# Building a minibinder around a phenylalanine on glucosidase 2

A phenylalanine sat in a loop of the target, between a proline and a lysine, offering an aromatic ring for a binder to rest against. The target was the MRH domain of glucosidase 2 subunit beta, and the design was a 93-residue helical minibinder. Every structure and binding effect described here came from computational prediction, and none was measured.

Target sequence: SQCYELTTNEYVYRLCPFKLVSQKPKLGGSPTSLGTWGSWIGPDHDKFSAMKYEQGTGCWQGPNRSTTVRLLCGKETMVTSTTEPSRCEYLMELMTPAACPE

Starting binder: SVEEIESLSDEEFERAVARLVERFSAFLKKARRRGRERRAILPLAAYETLEEILAALRSGTSAGGLSEAEVRRKVREMAEMYASKAAVRAVLR

In silico complex, binder last:
Amino acid sequence: SQCYELTTNEYVYRLCPFKLVSQKPKLGGSPTSLGTWGSWIGPDHDKFSAMKYEQGTGCWQGPNRSTTVRLLCGKETMVTSTTEPSRCEYLMELMTPAACPE
Amino acid sequence: SVEEIESLSDEEFERAVARLVERFSAFLKKARRRGRERRAILPLAAYETLEEILAALRSGTSAGGLSEAEVRRKVREMAEMYASKAAVRAVLR
Repeated sequence: SQCYELTTNEYVYRLCPFKLVSQKPKLGGSPTSLGTWGSWIGPDHDKFSAMKYEQGTGCWQGPNRSTTVRLLCGKETMVTSTTEPSRCEYLMELMTPAACPE
Repeated sequence: SVEEIESLSDEEFERAVARLVERFSAFLKKARRRGRERRAILPLAAYETLEEILAALRSGTSAGGLSEAEVRRKVREMAEMYASKAAVRAVLR
């Protein structure tokens, strides 16, 4: 299956659905796990709108790394955003036709 | 039922995973015939992961170093999305 990447100033972020989220320094280096597939965590009426990846690499003065992946309707499958709202807790947005309603 | 999968015997769990692999395979073939492959990227990823798990179960090896309980929970989580007719219809339409 396919993995999806977003390149930022410092990192390339990679999502492999039902497997792993990772980051790799843009200028080279080994990837760091931002979590492995855990569960669906969307709200009660839309449970499958968000995925949780957890138990990633340990984090100095923070929890082990984890990522919430929000699924948004789009024409193409692409990672459009990755942010770190709390230390070592990441939020990624995946645009995809797989998230579109009937 | 998908909710019951975690409580099955080892033998029944392996058979349940094998049935899921077959169901996902048939579903993916249908999505391809209807030109819906782009909507099916998540069930495709789930199918491939289920195949790996099935192979590990049949060989008596650990699937990715996970405990049996973790494997069962992850199988339920992956399958749950596509257990309903509504979710299947959303992909195939």

The binder's third helix lay across that phenylalanine, Phe18, while its fourth reached the target's Trp37, Trp40 and Phe48. Each mutant carried three binder replacements, chosen by a script, and was compared with the incumbent, the best design up to that point. Replacements were carried forward only when a mutant became the incumbent.

## Helix 4 and the tryptophans

The first mutant combined Lys74Val, Glu77Val and Met81Phe. Binder Lys74 and Glu77 had hydrogen-bonded to the target backbone at Trp37 and Trp40, respectively, and Met81 had rested on target Trp40 and Phe48. It ranked far lower than the start. No reliable binding pose emerged, perhaps because valine lacked glutamate's polar reach or a rigid ring could not fit where methionine had.

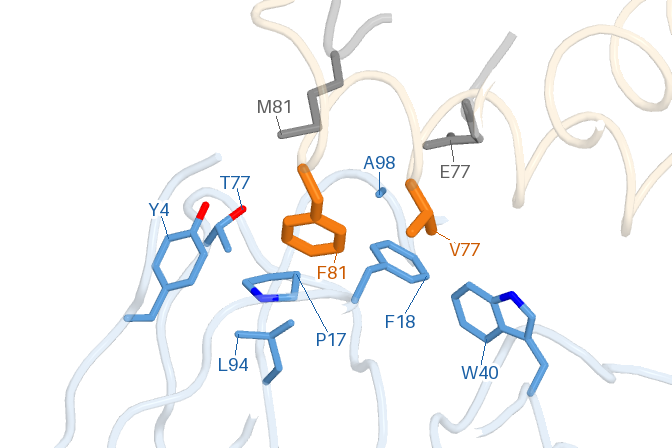
Met81Phe and Glu77Val with the old binder overlaid on the new pose, showing old side chains in gray, new ones in orange and target residues, including Phe18 and Trp40, in blue. In every panel, a dashed line is a polar contact in that particular model; the text goes by what most predictions agree on, which may be fewer bonds.

Next came Glu70Gln, Met78Ile and Ser84Asn. Of the old residues, only Met78 had a steady partner, target Phe18. The modelled interface improved, and this became the incumbent. Gln70 hydrogen-bonded to target Gln55, Ile78 touched both Phe18 and Trp37, and Asn84 met target Phe48. Engaging more of helix 4 probably helped, though no single replacement could be credited.

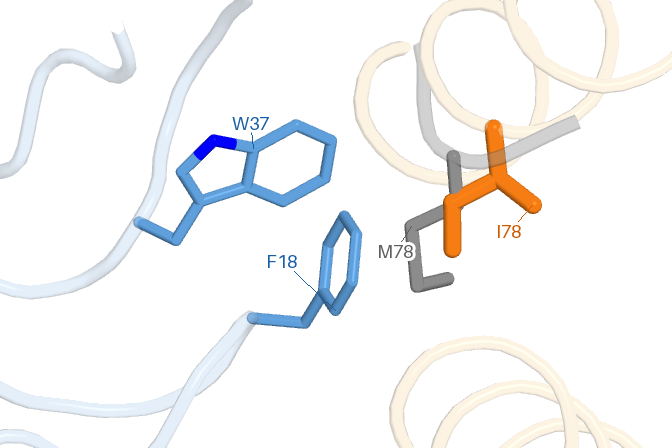
Met78Ile beside target Phe18 and Trp37.

## Helix 3 and the rim of the site

Arg39Val, Ile41Val and Glu48Ser all fell in helix 3. Arg39 had leaned on target Pro97, Ile41 had grazed a patch around target Tyr4 and Thr77, and Glu48 had hydrogen-bonded to target Ser1. The ranking hardly moved. Val39 kept the proline contact, Val41 settled against Thr77 and Ser48 bonded to target Lys19, apparently an even trade.

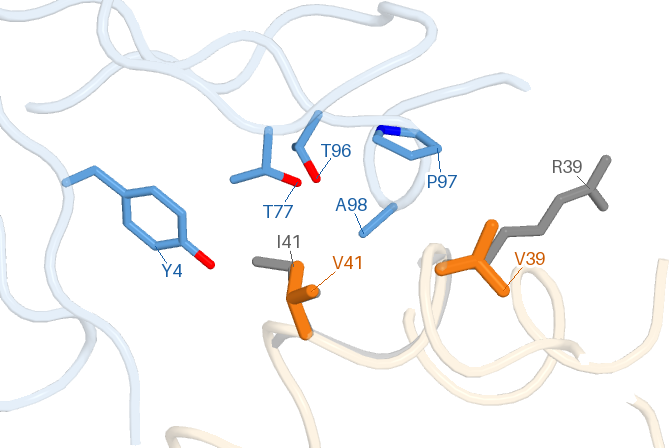
Arg39Val and Ile41Val near target Tyr4, Thr77 and Pro97.

Lys30Glu, Ala55Glu and Asn84Asp added negative charge. Only Asn84 had been in steady contact, with target Phe48. This mutant scored level with the incumbent. Asp84 stayed on the ring and neither glutamate found a lasting partner, which may explain why the charge mattered little.

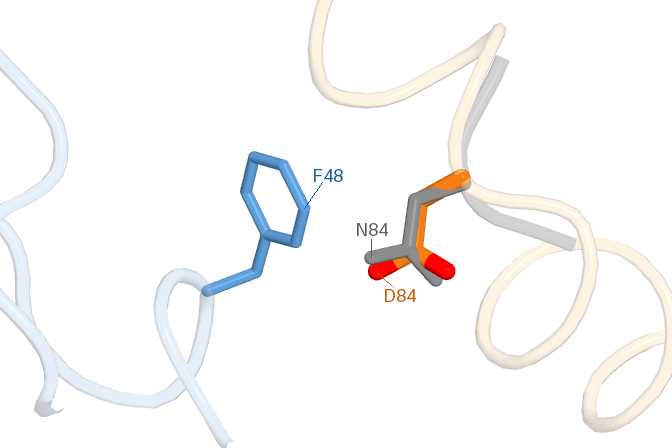
Asn84Asp next to target Phe48.

Ile41Thr, Glu48Gln and Arg93Asn altered the loosely seated isoleucine, the glutamate bonded to target Ser1 and the terminal arginine lying against target Glu102. Predicted binding was essentially unchanged. Thr41 met target Thr77, Gln48 touched Ser1 without hydrogen bonds, and Asn93 had no steady partner. The original contacts at these edges seemed dispensable.

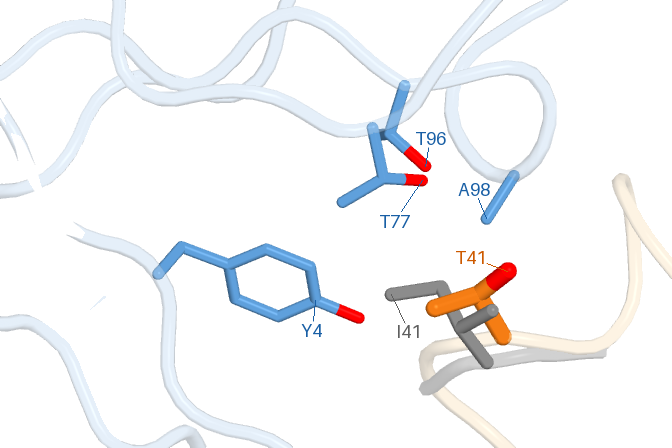
Ile41Thr among target Tyr4, Thr77, Thr96 and Ala98.

The same residues, with the same starting contacts, were then changed by Ile41Thr, Glu48Lys and Arg93Gln. The mutant scored below the incumbent. Thr41 again met target Thr77, Lys48 lay against target Ser1, and Gln93 only brushed target Glu102. A positive charge near the target's amino terminus and Lys19 may have been unwelcome, although position 93 also differed from the previous mutant.

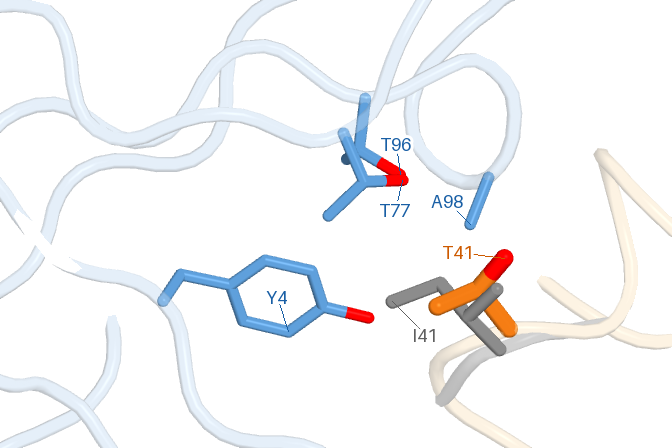
Ile41Thr with target Tyr4, Thr77, Thr96 and Ala98.

## The Trp37–Trp40 strand and the target's tail

Glu77Tyr arrived with Ala90Tyr and Arg93Asn. Glu77 had lain along target Trp37 and Ser39, bonded to the Trp40 backbone and formed a salt bridge with target Lys47; the other two had sat by the target's tail. The modelled interface deteriorated sharply. Tyr90 gained a backbone hydrogen bond to target Glu102, which Asn93 scarcely reached. Tyr77 kept its main-chain bond to Trp40 but lost the glutamate's polar interactions, a plausible cause.

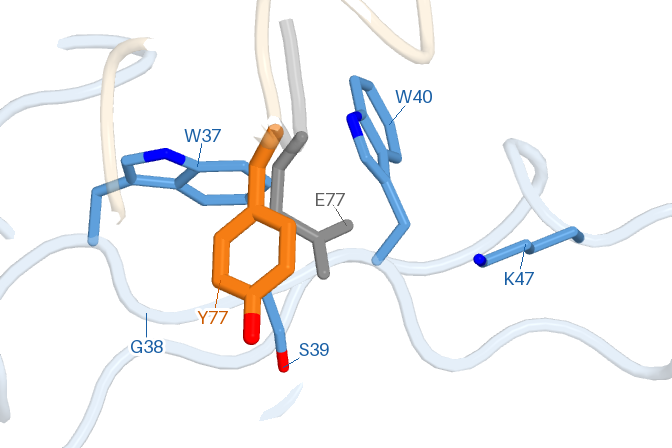
Glu77Tyr beside target Trp37, Ser39, Trp40 and Lys47.

Another mutant combined Glu77Tyr with Asn84Tyr and Arg89Lys, where Asn84 had touched target Phe48 and Arg89 had skimmed target Glu102. It ranked far lower. Tyr84 stayed on Phe48, Lys89 had no steady contact, and Tyr77 again lacked the carboxylate's bonds. Two large losses sharing a replacement suggested that tyrosine suited this position poorly.

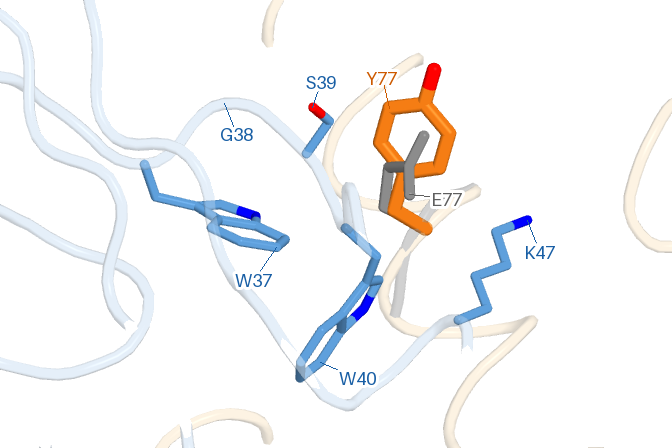
Glu77Tyr with target Lys47 and the strand from Trp37 to Trp40.

## Around Phe18 and Trp37

Arg38Gly, Arg39Leu and Ala46Leu changed residues that had contacted the target's Lys75 backbone, Pro97 and Phe18, respectively. Together they were predicted to weaken binding greatly. The binder could not be placed with confidence, so there were no contacts to interpret. Leucine may have crowded Phe18 where alanine had fitted, and glycine may have loosened helix 3.

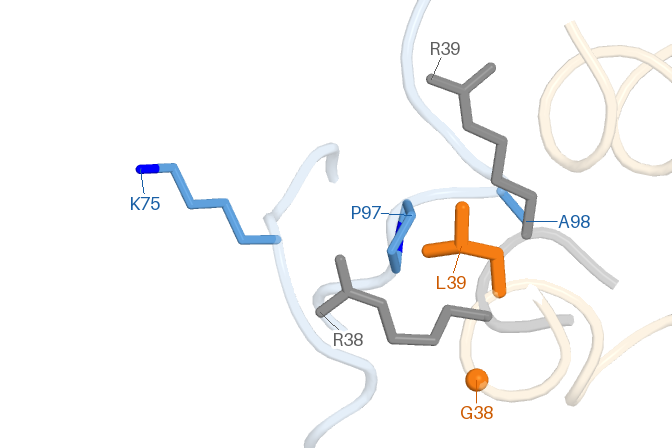
Arg39Leu and Arg38Gly near target Lys75, Pro97 and Ala98.

In the mutant with Phe24Tyr, Lys74Arg and Arg93Asn, the old lysine had held target Trp37 and the arginine had touched target Glu102, while Phe24 had no steady partner. The result was about even. Arg74 added a hydrogen bond to target Thr36, Asn93 bonded to the Glu102 backbone, and Tyr24 stayed unengaged. Bonds lost by binder Glu48 and Glu77 may have offset those gains.

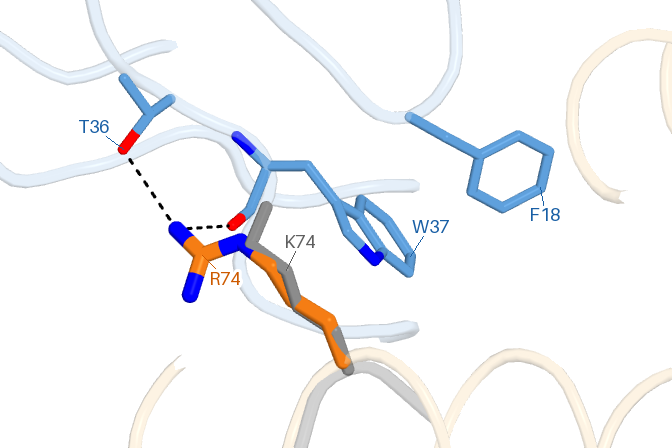
Lys74Arg beside target Phe18, Thr36 and Trp37.

Arg38Val, Ile78Phe and Met81Ile followed. Arg38 had bonded to the target's Lys75 backbone; Ile78 and Met81 had shared target Phe18 and between them covered Trp37, Trp40 and Phe48. The mutant scored far below the incumbent and had no dependable pose. A bulky ring at 78 or a branched side chain at 81 could have spoiled the fit among those aromatics.

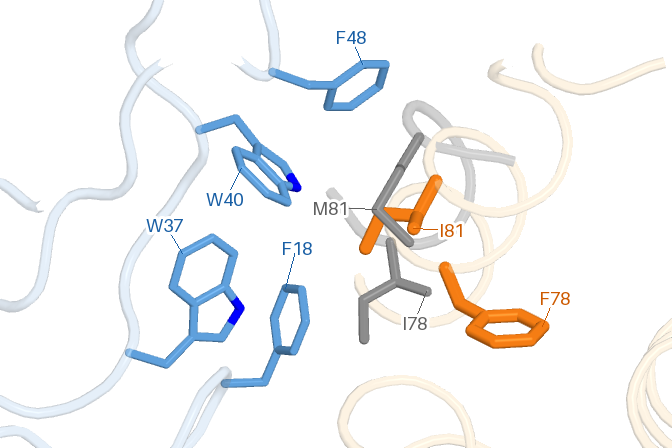
Met81Ile and Ile78Phe among target Phe18, Trp37, Trp40 and Phe48.

Ile41Thr and Arg93Asn, at the margins by target Thr77 and Glu102, were then joined by Ala45Lys. That alanine had nestled against target Pro17 and Phe18. Predicted binding weakened severely, leaving no convincing pose. Because the other two replacements had been tolerated together, suspicion fell on the lysine, long and charged in a snug nonpolar spot.

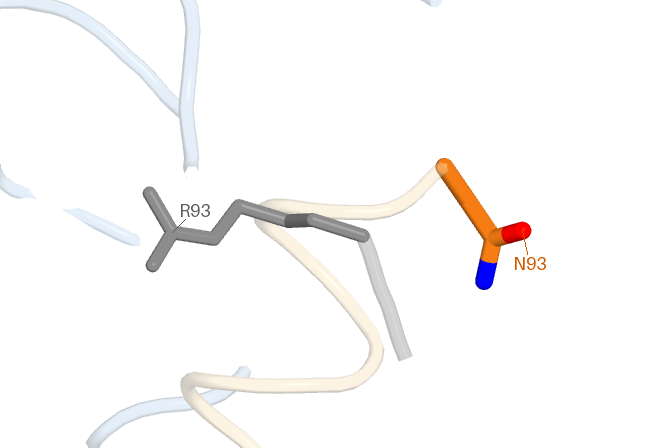
Arg93Asn with the old binder overlaid on the new pose and no target residue near enough to draw.

## The Tyr4 patch, Pro97 and Gln55

Arg39Met, Gln70Thr and Arg89Asn replaced a contact with target Pro97, a hydrogen bond to target Gln55 and a glancing touch on target Glu102. The mutant ranked alongside the incumbent. Met39 made only faint contact and Thr70 lost its partner, but Asn89 hydrogen-bonded to Glu102, possibly compensating.

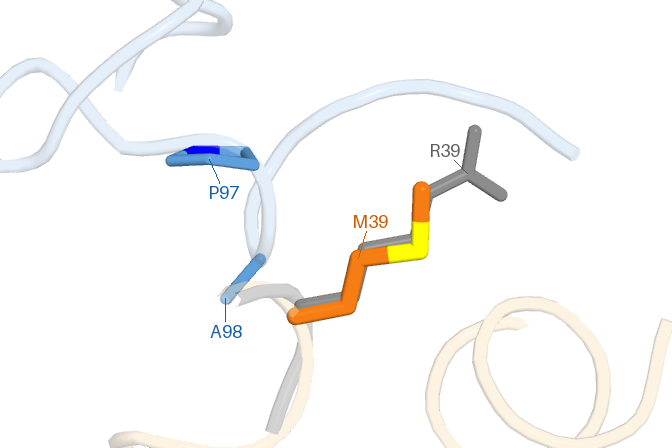
Arg39Met next to target Pro97 and Ala98.

Ile41Tyr, Arg73Thr and Arg93Leu came next. Ile41 had grazed the target's Tyr4 patch, Arg73 had brushed target Gly38 and Ser39, and Arg93 had rested on target Glu102. The modelled interface deteriorated drastically, and no pose could be trusted. Since valine and threonine had been tolerated at 41, tyrosine may have been too large, though the other replacements could not be excluded.

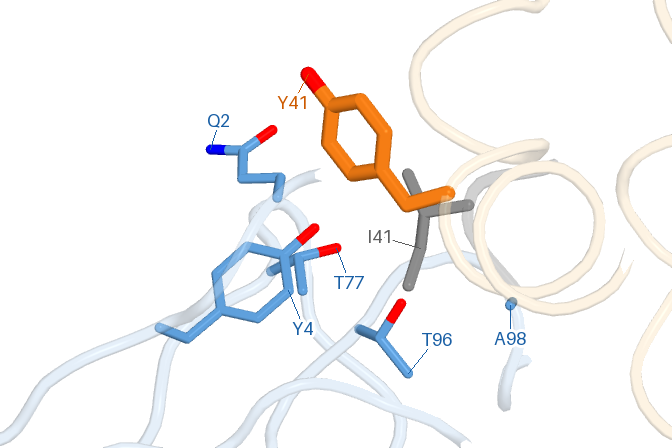
Ile41Tyr among target Gln2, Tyr4, Thr77, Thr96 and Ala98.

Ile41Thr, Ser67Thr and Asn84Asp changed that same isoleucine, a loop serine without a steady partner and the asparagine on target Phe48. Predicted binding held steady. As before, Thr41 met target Thr77 and Asp84 kept Phe48, while Thr67 remained unengaged. These modest changes in size probably disturbed little.

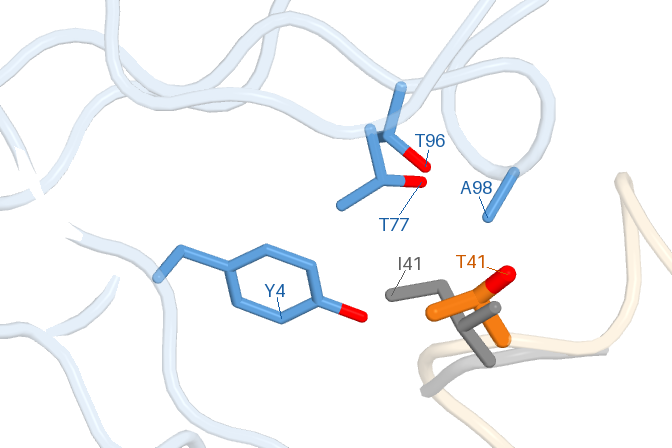
Ile41Thr near target Tyr4, Thr77 and Ala98.

## Lys19, the aromatic patch and its flanks

Thr49Val, Lys74Ala and Ile78Met spanned both contact helices. Thr49 had only skimmed target Pro17, Phe18 and Lys19, Lys74 had held target Trp37, and Ile78 had touched both rings. The mutant ranked slightly higher and became the incumbent. Val49 pressed against Phe18 and Lys19, Ala74 bonded to Trp37 through its backbone, and Met78 kept both aromatic contacts. Exchanging a hydroxyl for a methyl beside Phe18 may have contributed.

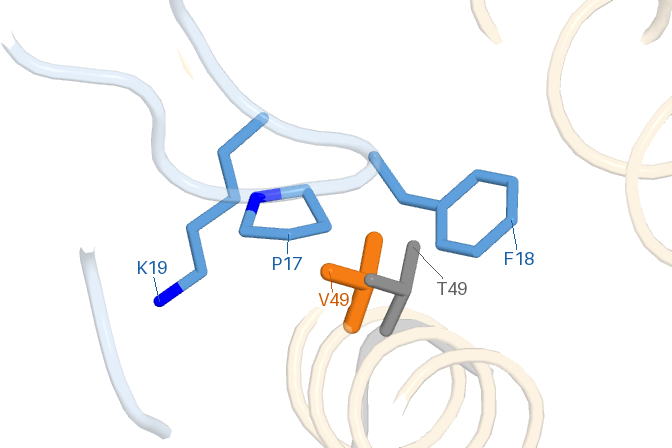
Thr49Val beside target Pro17, Phe18 and Lys19.

That design received Ala26Arg, Arg38Glu and Val49Thr. Ala26 had no steady partner, Arg38 had contacted target Lys75 and Pro97, and Val49 had rested on target Phe18 and Lys19. The ranking was about the same. Arg26 stayed unengaged, Glu38 retained only Pro97, and Thr49 kept valine's contacts while bonding to the Phe18 backbone. Either small branched residue therefore seemed workable at 49.

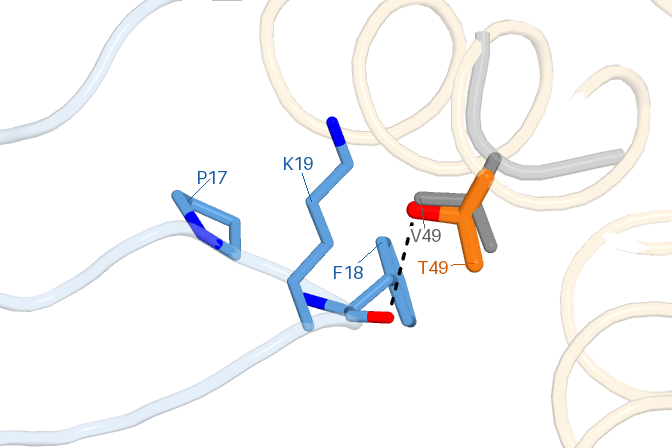
Val49Thr beside target Pro17, Phe18 and Lys19.

Gln70Asn, Met78Tyr and Ala90Lys altered the hydrogen bond to target Gln55, the contacts with target Phe18 and Trp37, and a light touch on target Glu102. The combination was predicted to weaken binding. Tyr78 still met both rings and Lys90 reached target Ala98 and Glu102, but Asn70 scarcely reached Gln55. Binder Val49 left Phe18 and binder Glu77 lost its main-chain bond to target Trp40, hinting that tyrosine had nudged the helices out of place.

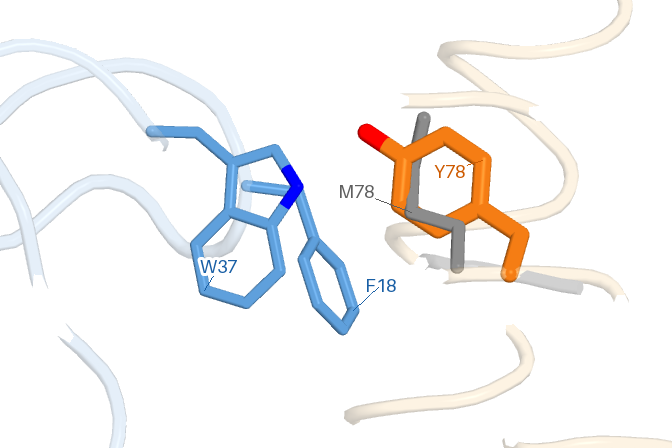
Met78Tyr with target Phe18 and Trp37.

Arg38Glu, Met78Ile and Lys85Ser were also tried together. Arg38 had contacted target Lys75 and Pro97, Met78 had lain on target Phe18 and Trp37, and Lys85 had no steady partner. This mutant scored above the incumbent and replaced it. Glu38 only brushed the Pro97 region, Ile78 rested on Phe18, and Ser85 reached target Phe48. Binder Ile41 also settled onto target Tyr4 and Ala98, and binder Arg39 bonded to the target's Glu102 backbone, so the gain may have reflected a small overall reseating.

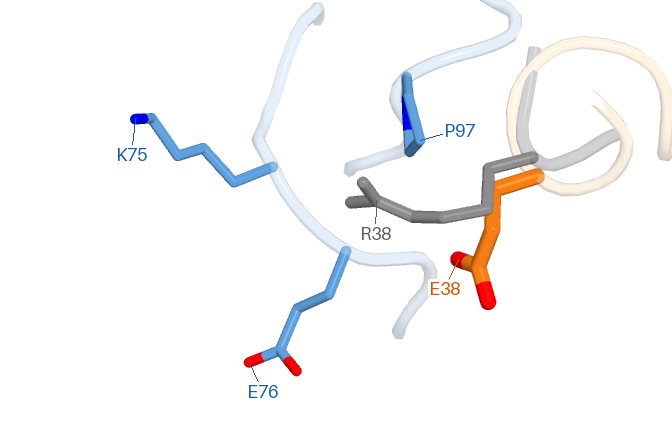
Arg38Glu near target Lys75, Glu76 and Pro97.

## The whole interface

That last mutant was the best design, ranking far higher than the start with a confidently predicted interface. It carried Arg38Glu, Thr49Val, Glu70Gln, Lys74Ala, Met78Ile, Ser84Asn and Lys85Ser.

Final binder: SVEEIESLSDEEFERAVARLVERFSAFLKKARRRGREERAILPLAAYEVLEEILAALRSGTSAGGLSEAQVRRAVREIAEMYANSAAVRAVLR

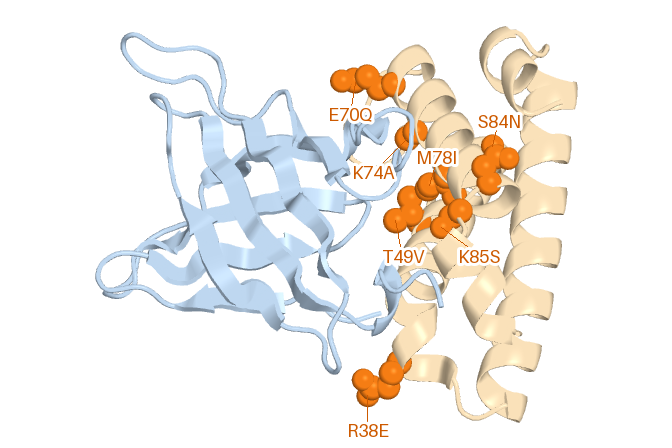
The final complex, with the target in pale blue, the binder in pale orange and side chains that differ from the start as orange spheres.

The predictions favored a close nonpolar fit around target Pro17 and Phe18: binder Leu42, small alanines at 45 and 46, valine or the similarly shaped threonine at 49, and isoleucine or methionine at 78. Flexible binder Met81 linked Phe18 to target Trp40 and Phe48, with binder Glu80, Asn84 and Ser85 also lining Phe48.

Among the polar positions, they most clearly favored glutamate at binder 77, bonded to the target's Trp40 backbone. Binder Glu52 and Glu80 paired with target Lys19 and Lys47, although neither was ever replaced. Binder positions 38, 39, 70, 74 and 93 accepted several kinds of side chain.

The predictions argued against extra bulk at binder 41, 45 and 46, aromatic rings at 77 and 78, replacing Met81, and lysine at 48. Each warning was an inference from replacements made in groups, but together they favored compact side chains against the target's rings, surrounded by polar partners for its backbone and lysines.